Side-chain preferences of a nanobody modelled against an ATP synthase epsilon chain

The target, the ATP synthase epsilon chain from the Microgenomates group: MQLKLDIITQEKHLLSDTVDQITAPAATGEVTILPNHIPLFTRLNDGIIRYRKGTTAIEYAVLGGFMDVAPGSHVTILADSAIRSADINLAKAEAAKAKAEAALQNKQSEVEFKLAEAALRKALLELKAARRHHGSNPLPSAA

The starting binder, a nanobody numbered sequentially along its chain: DVQLVESGGGLVQPGGSLRLSCAASESIFRGYTMAWYRQGPGEQRELVAVIASKGYPRYADSVKGRFTISRDNAKNMVYLLMSNLRPEDTAVYYCNRGNSEPWGQGTQVTVSS

In silico complex, binder last:
């Protein structure tokens, strides 16, 4: 049996796929959703969602997310931002981190400070996701 | 016999308002995130608004501040209140639970002076 997984951001319907299991950082702790899971709605901590499709594991960095588990083995992730770990541009994420750090030091308005904090959290998560990233688990290929 | 029925479309002048409705069978609707999509002539279907099973709406930038998505879980209904309509909003509007089958026939919205 499998799950239908949808990941939706404010900009687009980012992913629609059939998967074997989903692991997500729910507010109460990490949860794994398998087919026929009972209905569940929960906020997600900013973090990495993993799902398996056959022998492949895929990761997304997700911020500002909710997980909505429906009765028919259908899981929807609603997020402010989501990106597949394999697609993260490390140089861009490092630049975003540096920019956010500089903005935090400039004694900005409360609004500007919170925007800079959010940008920093996003950059740090993307860097973490990209650095643990192997896009998929690498084969022992050096032999 | 899974069914989605969109209604409430029509011809309206720029700046006008329409309220779209989507009736869904309980098996499509209950516990699911629901969304409105639209498709203009010769265009691909695009996301307009989405609402989680517990009511957390999200909007495409092109409609934010003008459109409101809501749901009535007791009646298995999703609504899209469209205000300050523009010619660019002309499209067939569809409700759906994840950009996948089943799709309804949609409801035509035409904004023209």
């Amino acid at each position: 049996m499998q799950l239908k997984l949808d990941i939706i951001t404010q900009e687009k319907h980012l992913l629609s796929d059939t998967v074997d299991q989903i692991t997500a950082p729910a507010a109460t702790g990490e949860v794994t959703i398998l087919p026929n899971h009972i209905p569940l709605f929960t906020r997600l901590n900013d973090g990495i969602i993993r799902y398996r499709k056959g022998t492949t594991a895929i990761e997304y960095a997700v911020l500002g997310g909710f997980m909505d588990v429906a009765p028919g083995s259908h899981v929807t992730i609603l997020a402010d931002s989501a990106i597949r770990s394999a697609d993260i541009n490390l140089a861009k994420a490092e630049a975003a981190k540096a920019k956010a750090e500089a903005a935090l030091q400039n004694k900005q308005s409360e609004v500007e400070f919170k925007l800079a904090e959010a940008a920093l959290r996003k950059a740090l998560l993307e860097l973490k996701a990209a650095r643990r990233h192997h896009g998929s688990n690498p084969l022992p290929s050096a032999a | 016999d899974v069914q989605l029925v969109e209604s409430g479309g029509g011809l309206v002048q720029p700046g006008g308002s329409l309220r779209l409705s989507c009736a869904a069978s309980e098996s499509i609707f209950r516990g699911y995130t629901m969304a409105w999509y639209r498709q203009g002539p010769g265009e691909q279907r695009e996301l307009v608004a989405v609402i989680a099973s517990k009511g957390y709406p999200r909007y495409a930038d092109s409609v934010k501040g003008r459109f409101t998505i809501s749901r009535d879980n007791a009646k298995n209904m999703v609504y899209l209140l469209m205000s300050n309509l523009r010619p660019e909003d002309t499209a067939v509007y569809y409700c759906n639970r994840g950009n996948s089958e089943p799709w309804g026939q949609g409801t035509q919205v035409t904004v023209s002076s």

The site consists mainly of target strands, where hydrophobic Ile8, Phe41, Phe66 and Leu78 lie among polar residues such as Asp6, His13 and Asp68, with loops contributing Gln10, Pro71 and Gly72. All structures and effects are computed, not measured, with each effect resting on how a predicted interface is rated. Each candidate is compared with the incumbent, the best design so far.

The first candidate changes tyrosine 56 to proline in CDR2 and arginine 97 to tyrosine in CDR3. Tyr56 packs on target Phe41 and Phe66, while Arg97 grazes target His74. The predicted effect is strongly negative, and no reliable pose emerges. Lost aromatic packing is a plausible cause, though either mutation could be responsible.

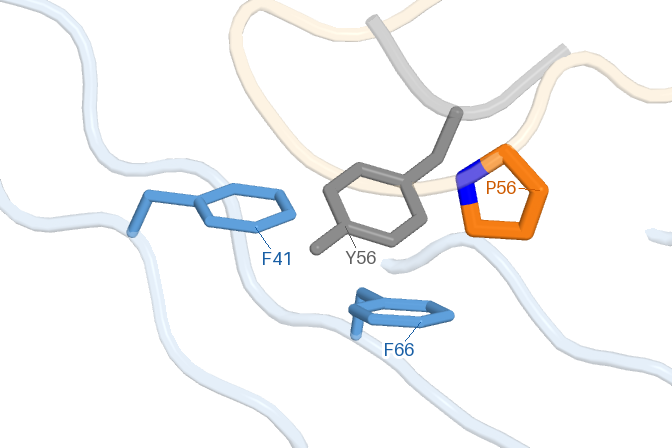
Tyrosine 56 to proline, overlaid on the earlier pose near target Phe41 and Phe66, with the old side chain gray, the new one orange and target residues blue. These views use one predicted model apiece and draw its polar contacts as dashes; a bond that most other predictions lack is treated as absent in the text.

Next come asparagine 99 to serine and serine 100 to alanine in CDR3. Asn99 brushes target His13, and Ser100 hydrogen-bonds to target Lys4. The predicted effect is positive, making this the incumbent. Ser99 bonds to target Asp6, Ala100 has no steady contact, and the binder's Gly98 loses its backbone bond to Lys4. Binder Thr33, Tyr37 and Leu47 gain packing on target Leu78, His13 and Ile8, respectively, so the pair may let the nanobody settle closer.

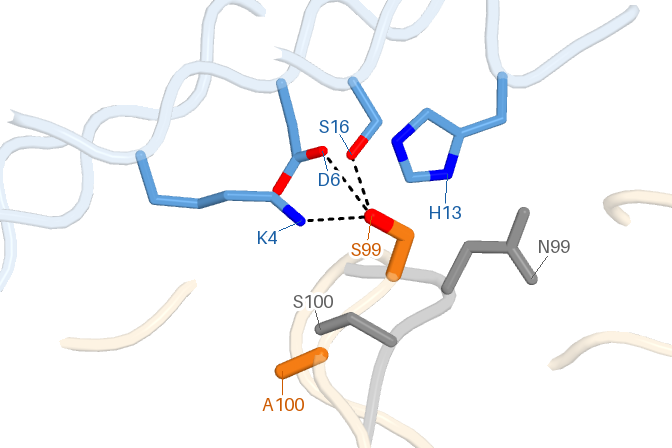
Asparagine 99 to serine and serine 100 to alanine, with target Lys4, Asp6, His13 and Ser16.

Arginine 58 to methionine alters a CDR2 residue that packs on target Gln10 and Phe66, bonds to the Gly64 backbone and forms a salt bridge with Asp80. The predicted effect is positive, and the mutation is carried forward. Met58 lies against target Ile8, Thr9, Gln10 and Leu78. A flexible nonpolar chain probably gains more on this largely hydrophobic patch than an exposed salt bridge provides. An unfavorable approach of binder Asp61 to target Glu11 also disappears, as does some packing by binder Thr33 and Leu47.

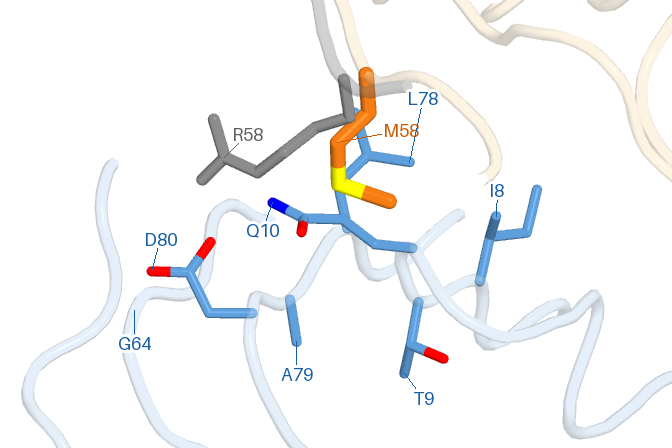
Arginine 58 to methionine, with target Ile8, Thr9, Gln10, Leu78 and Asp80.

Serine 53 to lysine replaces a CDR2 residue that bonds to target Asp68 through both backbone and side chain. Here the predicted effect is strongly negative. The nanobody adopts a different pose, with Lys53 packing on target Gln10 and bonding to it through the backbone. Although lysine complements aspartate in charge, it is probably too long to reproduce serine's close-range bonds.

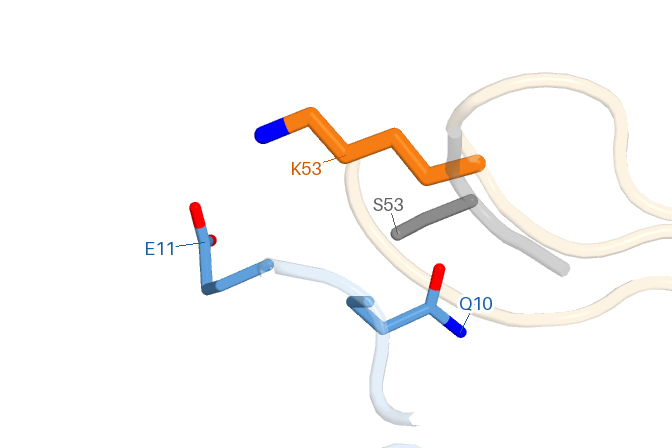
Serine 53 to lysine near target Gln10 and Glu11, with the old binder overlaid on the new pose.

The following candidate pairs serine 53 to lysine with tyrosine 56 to leucine, at the contacts with target Asp68 and with Phe41 and Phe66. The predicted effect is sharply negative, and the pose is uncertain. Since Lys53 is damaging alone, this says little about leucine.

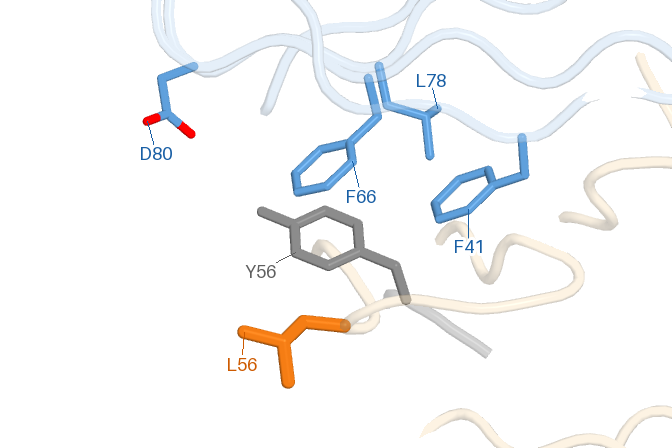
Tyrosine 56 to leucine, overlaid on the earlier pose near target Phe41, Phe66, Leu78 and Asp80.

Tyrosine 32 to serine, in CDR1, accompanies serine 99 to asparagine. Tyr32 packs on target Ala70, Pro71 and His74 and bonds to the Gly72 backbone; Ser99 bonds to target Ser16 in the incumbent. Together they have a strongly negative predicted effect. Ser32 only skims target Asp68 and Ala70, while Asn99 packs on His13 and binder Arg97 on His74. Both mutations remove a hydrogen bond, and serine seems too small to replace the ring.

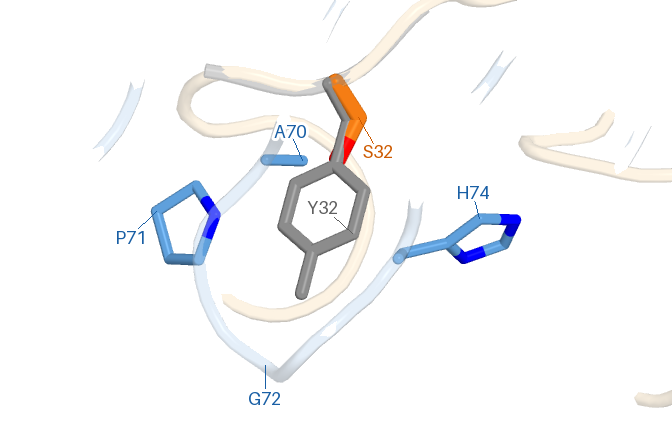
Tyrosine 32 to serine, with target Ala70, Pro71, Gly72 and His74.

Methionine 58 to phenylalanine is combined with glycine 98 to leucine. Met58 covers target Ile8, Thr9, Gln10 and Leu78, whereas Gly98 scarcely reaches Asp6 and His13. The predicted effect is negative. Phe58 exchanges target Ile8 for Ala79, and Leu98 packs on Asp6, Ile8, His13 and Thr76. However, binder Tyr37 loses its bond to His13 and Val50 its packing on Ile8, suggesting that the added bulk displaces neighboring contacts.

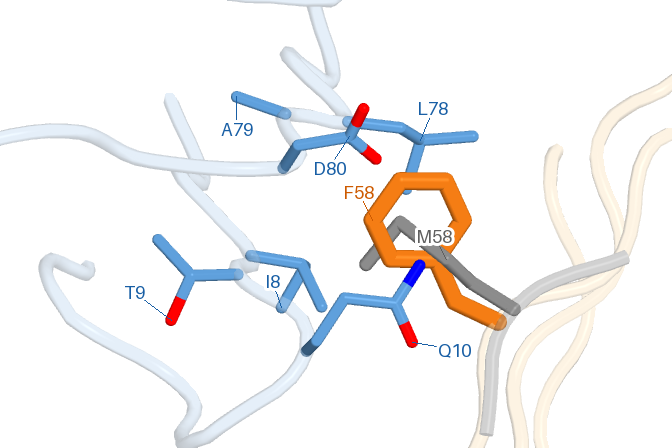
Methionine 58 to phenylalanine, with target Ile8, Thr9, Gln10, Leu78 and Ala79.

Glycine 31 to arginine adds a side chain where CDR1 lightly meets target Asp68 through Pro71. This proves negative in the prediction. Arg31 packs on target Pro71, and the hydrogen bond of binder Tyr32 moves from the Gly72 backbone to that of Pro71. Glycine may allow a better placement of the neighboring tyrosine.

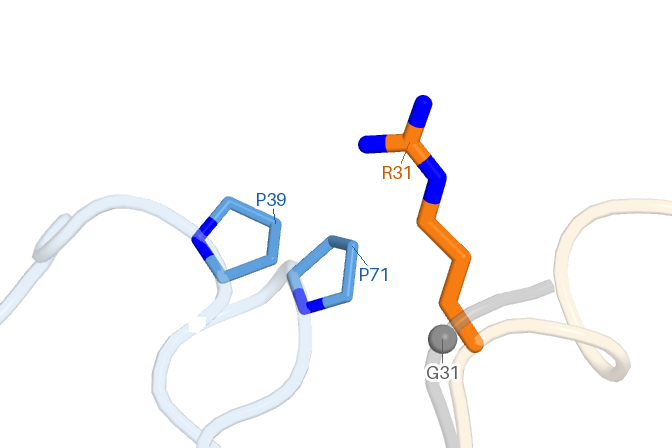
Glycine 31 to arginine, with target Pro39 and Pro71.

Arginine 30 to threonine changes a residue in only glancing contact with target Pro71. The predicted effect is essentially neutral, and the incumbent stays. Thr30 is just as peripheral, which probably explains the indifference.

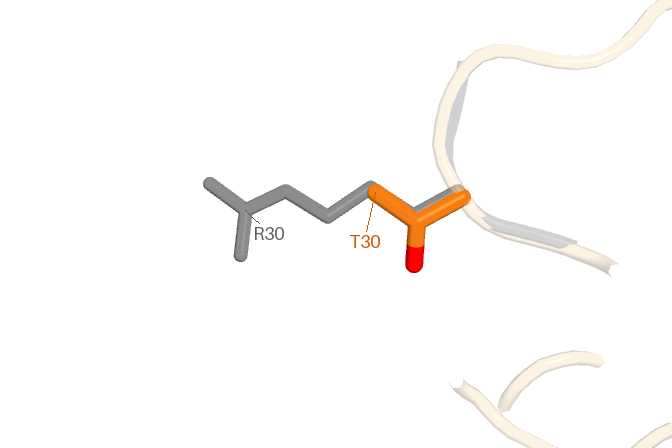
Arginine 30 to threonine, with no target residue close enough to be drawn.

Tyrosine 32 to arginine replaces, on its own, the ring that rests on target Ala70, Pro71 and His74 and bonds to Gly72. A strongly negative predicted effect follows. Arg32 finds no steady partner and the pose shifts, suggesting that tyrosine anchors this edge in a way a flexible, charged chain cannot.

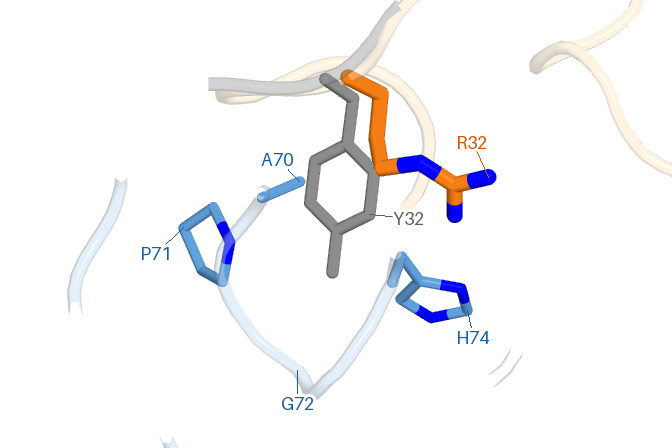
Tyrosine 32 to arginine, with target Ala70, Pro71, Gly72 and His74.

Tyrosine 32 to phenylalanine removes the hydroxyl from that same ring, while lysine 54 to leucine alters a CDR2 contact with target Phe41. The predicted effect is markedly negative. Phe32 retains only target His74 and Leu54 hardly reaches Phe41, though binder Leu47 gains packing on Gln10. The hydroxyl may hold the ring in place, but the two losses cannot be separated.

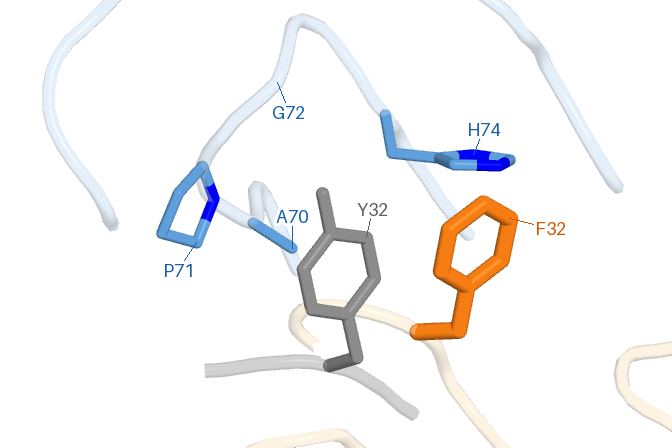
Tyrosine 32 to phenylalanine, with target Ala70, Pro71, Gly72 and His74.

Methionine 58 to isoleucine and serine 99 to asparagine affect the packing around target Ile8 and Leu78 and the bond to Ser16. For this pair the predicted effect is strongly negative. Ile58 keeps only target Gln10 and Leu78, Asn99 packs on His13 without the bond, and binder Val50 loses Leu78. Branched isoleucine may lack methionine's reach, although Asn99 could share the blame.

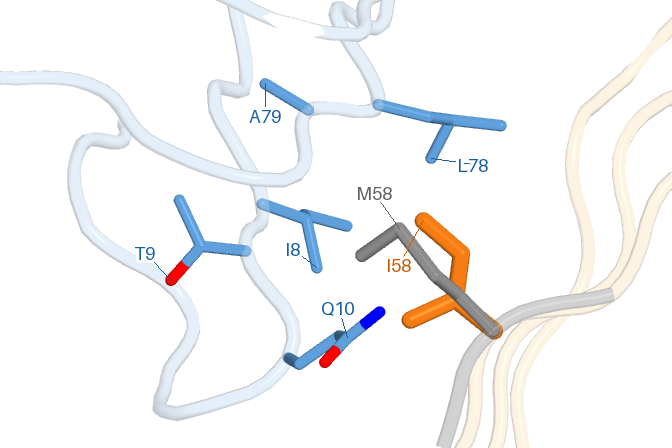
Methionine 58 to isoleucine, with target Ile8, Thr9, Gln10, Leu78 and Ala79.

Serine 53 to aspartate and lysine 54 to leucine change adjacent residues that engage target Asp68 and Phe41. The predicted effect is heavily negative, with no dependable pose. Repulsion between the new aspartate and target Asp68 is a likely contributor, though neither mutation is isolated.

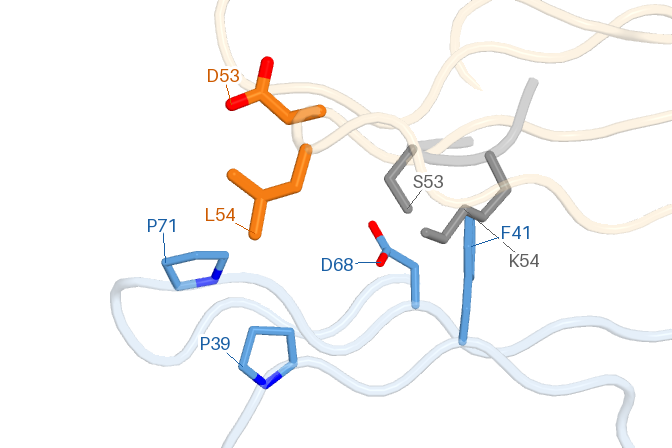
Serine 53 to aspartate and lysine 54 to leucine, with target Pro39, Phe41, Asp68 and Pro71.

Tyrosine 59 to valine, in CDR2, comes with glycine 98 to proline. Tyr59 grazes target Gln10, and Gly98 grazes Asp6 and His13. The predicted effect is positive, so both mutations enter the incumbent. Val59 remains marginal, Pro98 packs on target Asp6 and Ile8, and binder Asp61 gains packing on Gln10. Compact proline may fill space and stiffen CDR3 without the crowding inferred for the leucine candidate, but the gain belongs to the pair.

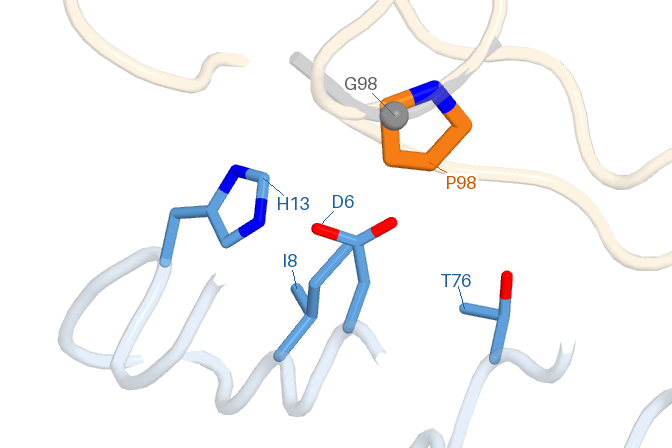
Glycine 98 to proline, with target Asp6, Ile8, His13 and Thr76.

Tyrosine 32 to serine is now joined by methionine 58 to phenylalanine, altering the contacts with target Ala70, Pro71, Gly72 and His74 and with the patch around Ile8. The prediction shows a strongly negative effect. Ser32 barely meets target Asp68 and Ala70, and Phe58 packs on Gln10, Leu78 and Ala79 but misses Ile8 and Thr9. A new backbone bond from binder Pro98 to target His74 apparently cannot offset these losses.

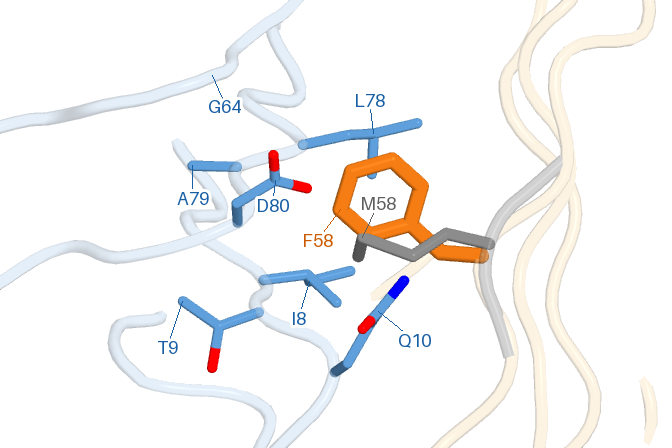
Methionine 58 to phenylalanine, with target Ile8, Thr9, Gln10, Leu78 and Ala79.

Tyrosine 32 to phenylalanine and tyrosine 56 to aspartate change the rings facing target Pro71 and Gly72 and target Phe41 and Phe66. The predicted effect is strongly negative, and no pose can be assigned with confidence. Losing a hydrogen bond while placing a charge against aromatic rings plausibly weakens both contacts.

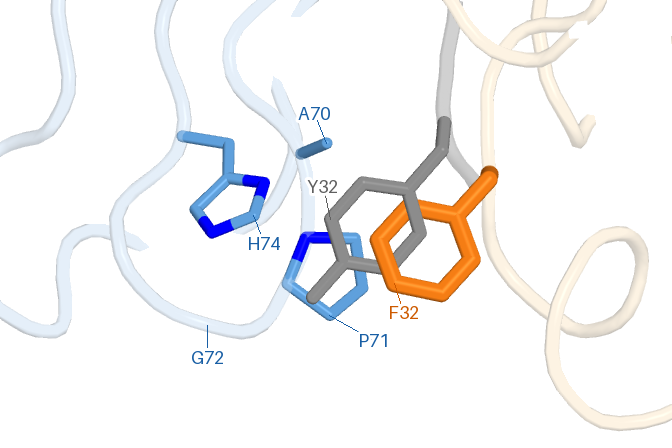
Tyrosine 32 to phenylalanine, with target Ala70, Pro71, Gly72 and His74.

The best design carries Met58, Val59, Pro98, Ser99 and Ala100. Its modelled interface is confident and rates far above that of the start.

Its sequence is: DVQLVESGGGLVQPGGSLRLSCAASESIFRGYTMAWYRQGPGEQRELVAVIASKGYPMVADSVKGRFTISRDNAKNMVYLLMSNLRPEDTAVYYCNRPSAEPWGQGTQVTVSS

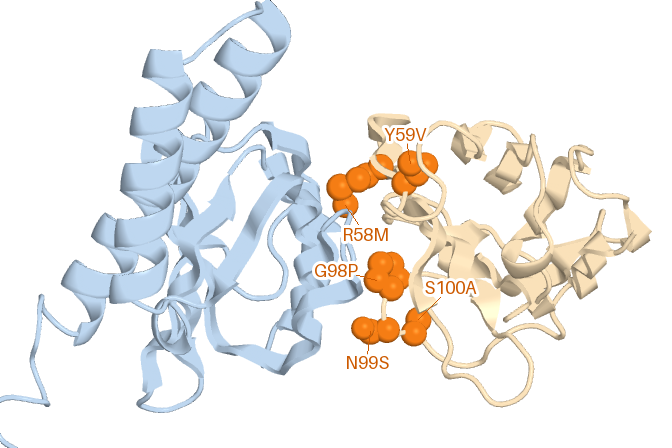
The final complex, with the target pale blue, the binder pale orange and side chains that differ from the start as orange spheres.

Against this target, the predictions favor tyrosine at binder position 32, packing on target Ala70, Pro71 and His74 and bonding to Gly72, with glycine beside it at 31. Target Asp68 suits small hydroxyl-bearing partners, the binder's Ser53 and Thr33. Binder Lys54 and Tyr56 cover target Phe41, with the tyrosine also on Phe66, though neither is tested alone. Target Ile8 and Leu78 favor flexible, nonpolar methionine at 58, supported by binder Val50, while binder Tyr37 bonds to target His13 and Asp61 to the Gln10 backbone. In CDR3, compact Pro98 and a Ser99 that bonds to target Asp6 and Ser16 are favored, each as part of a pair of mutations. The predictions argue against replacing Tyr32, placing a charge at 53 or arginine at 31, and combining bulky residues at 58 and 98, especially where a new contact displaces an established one.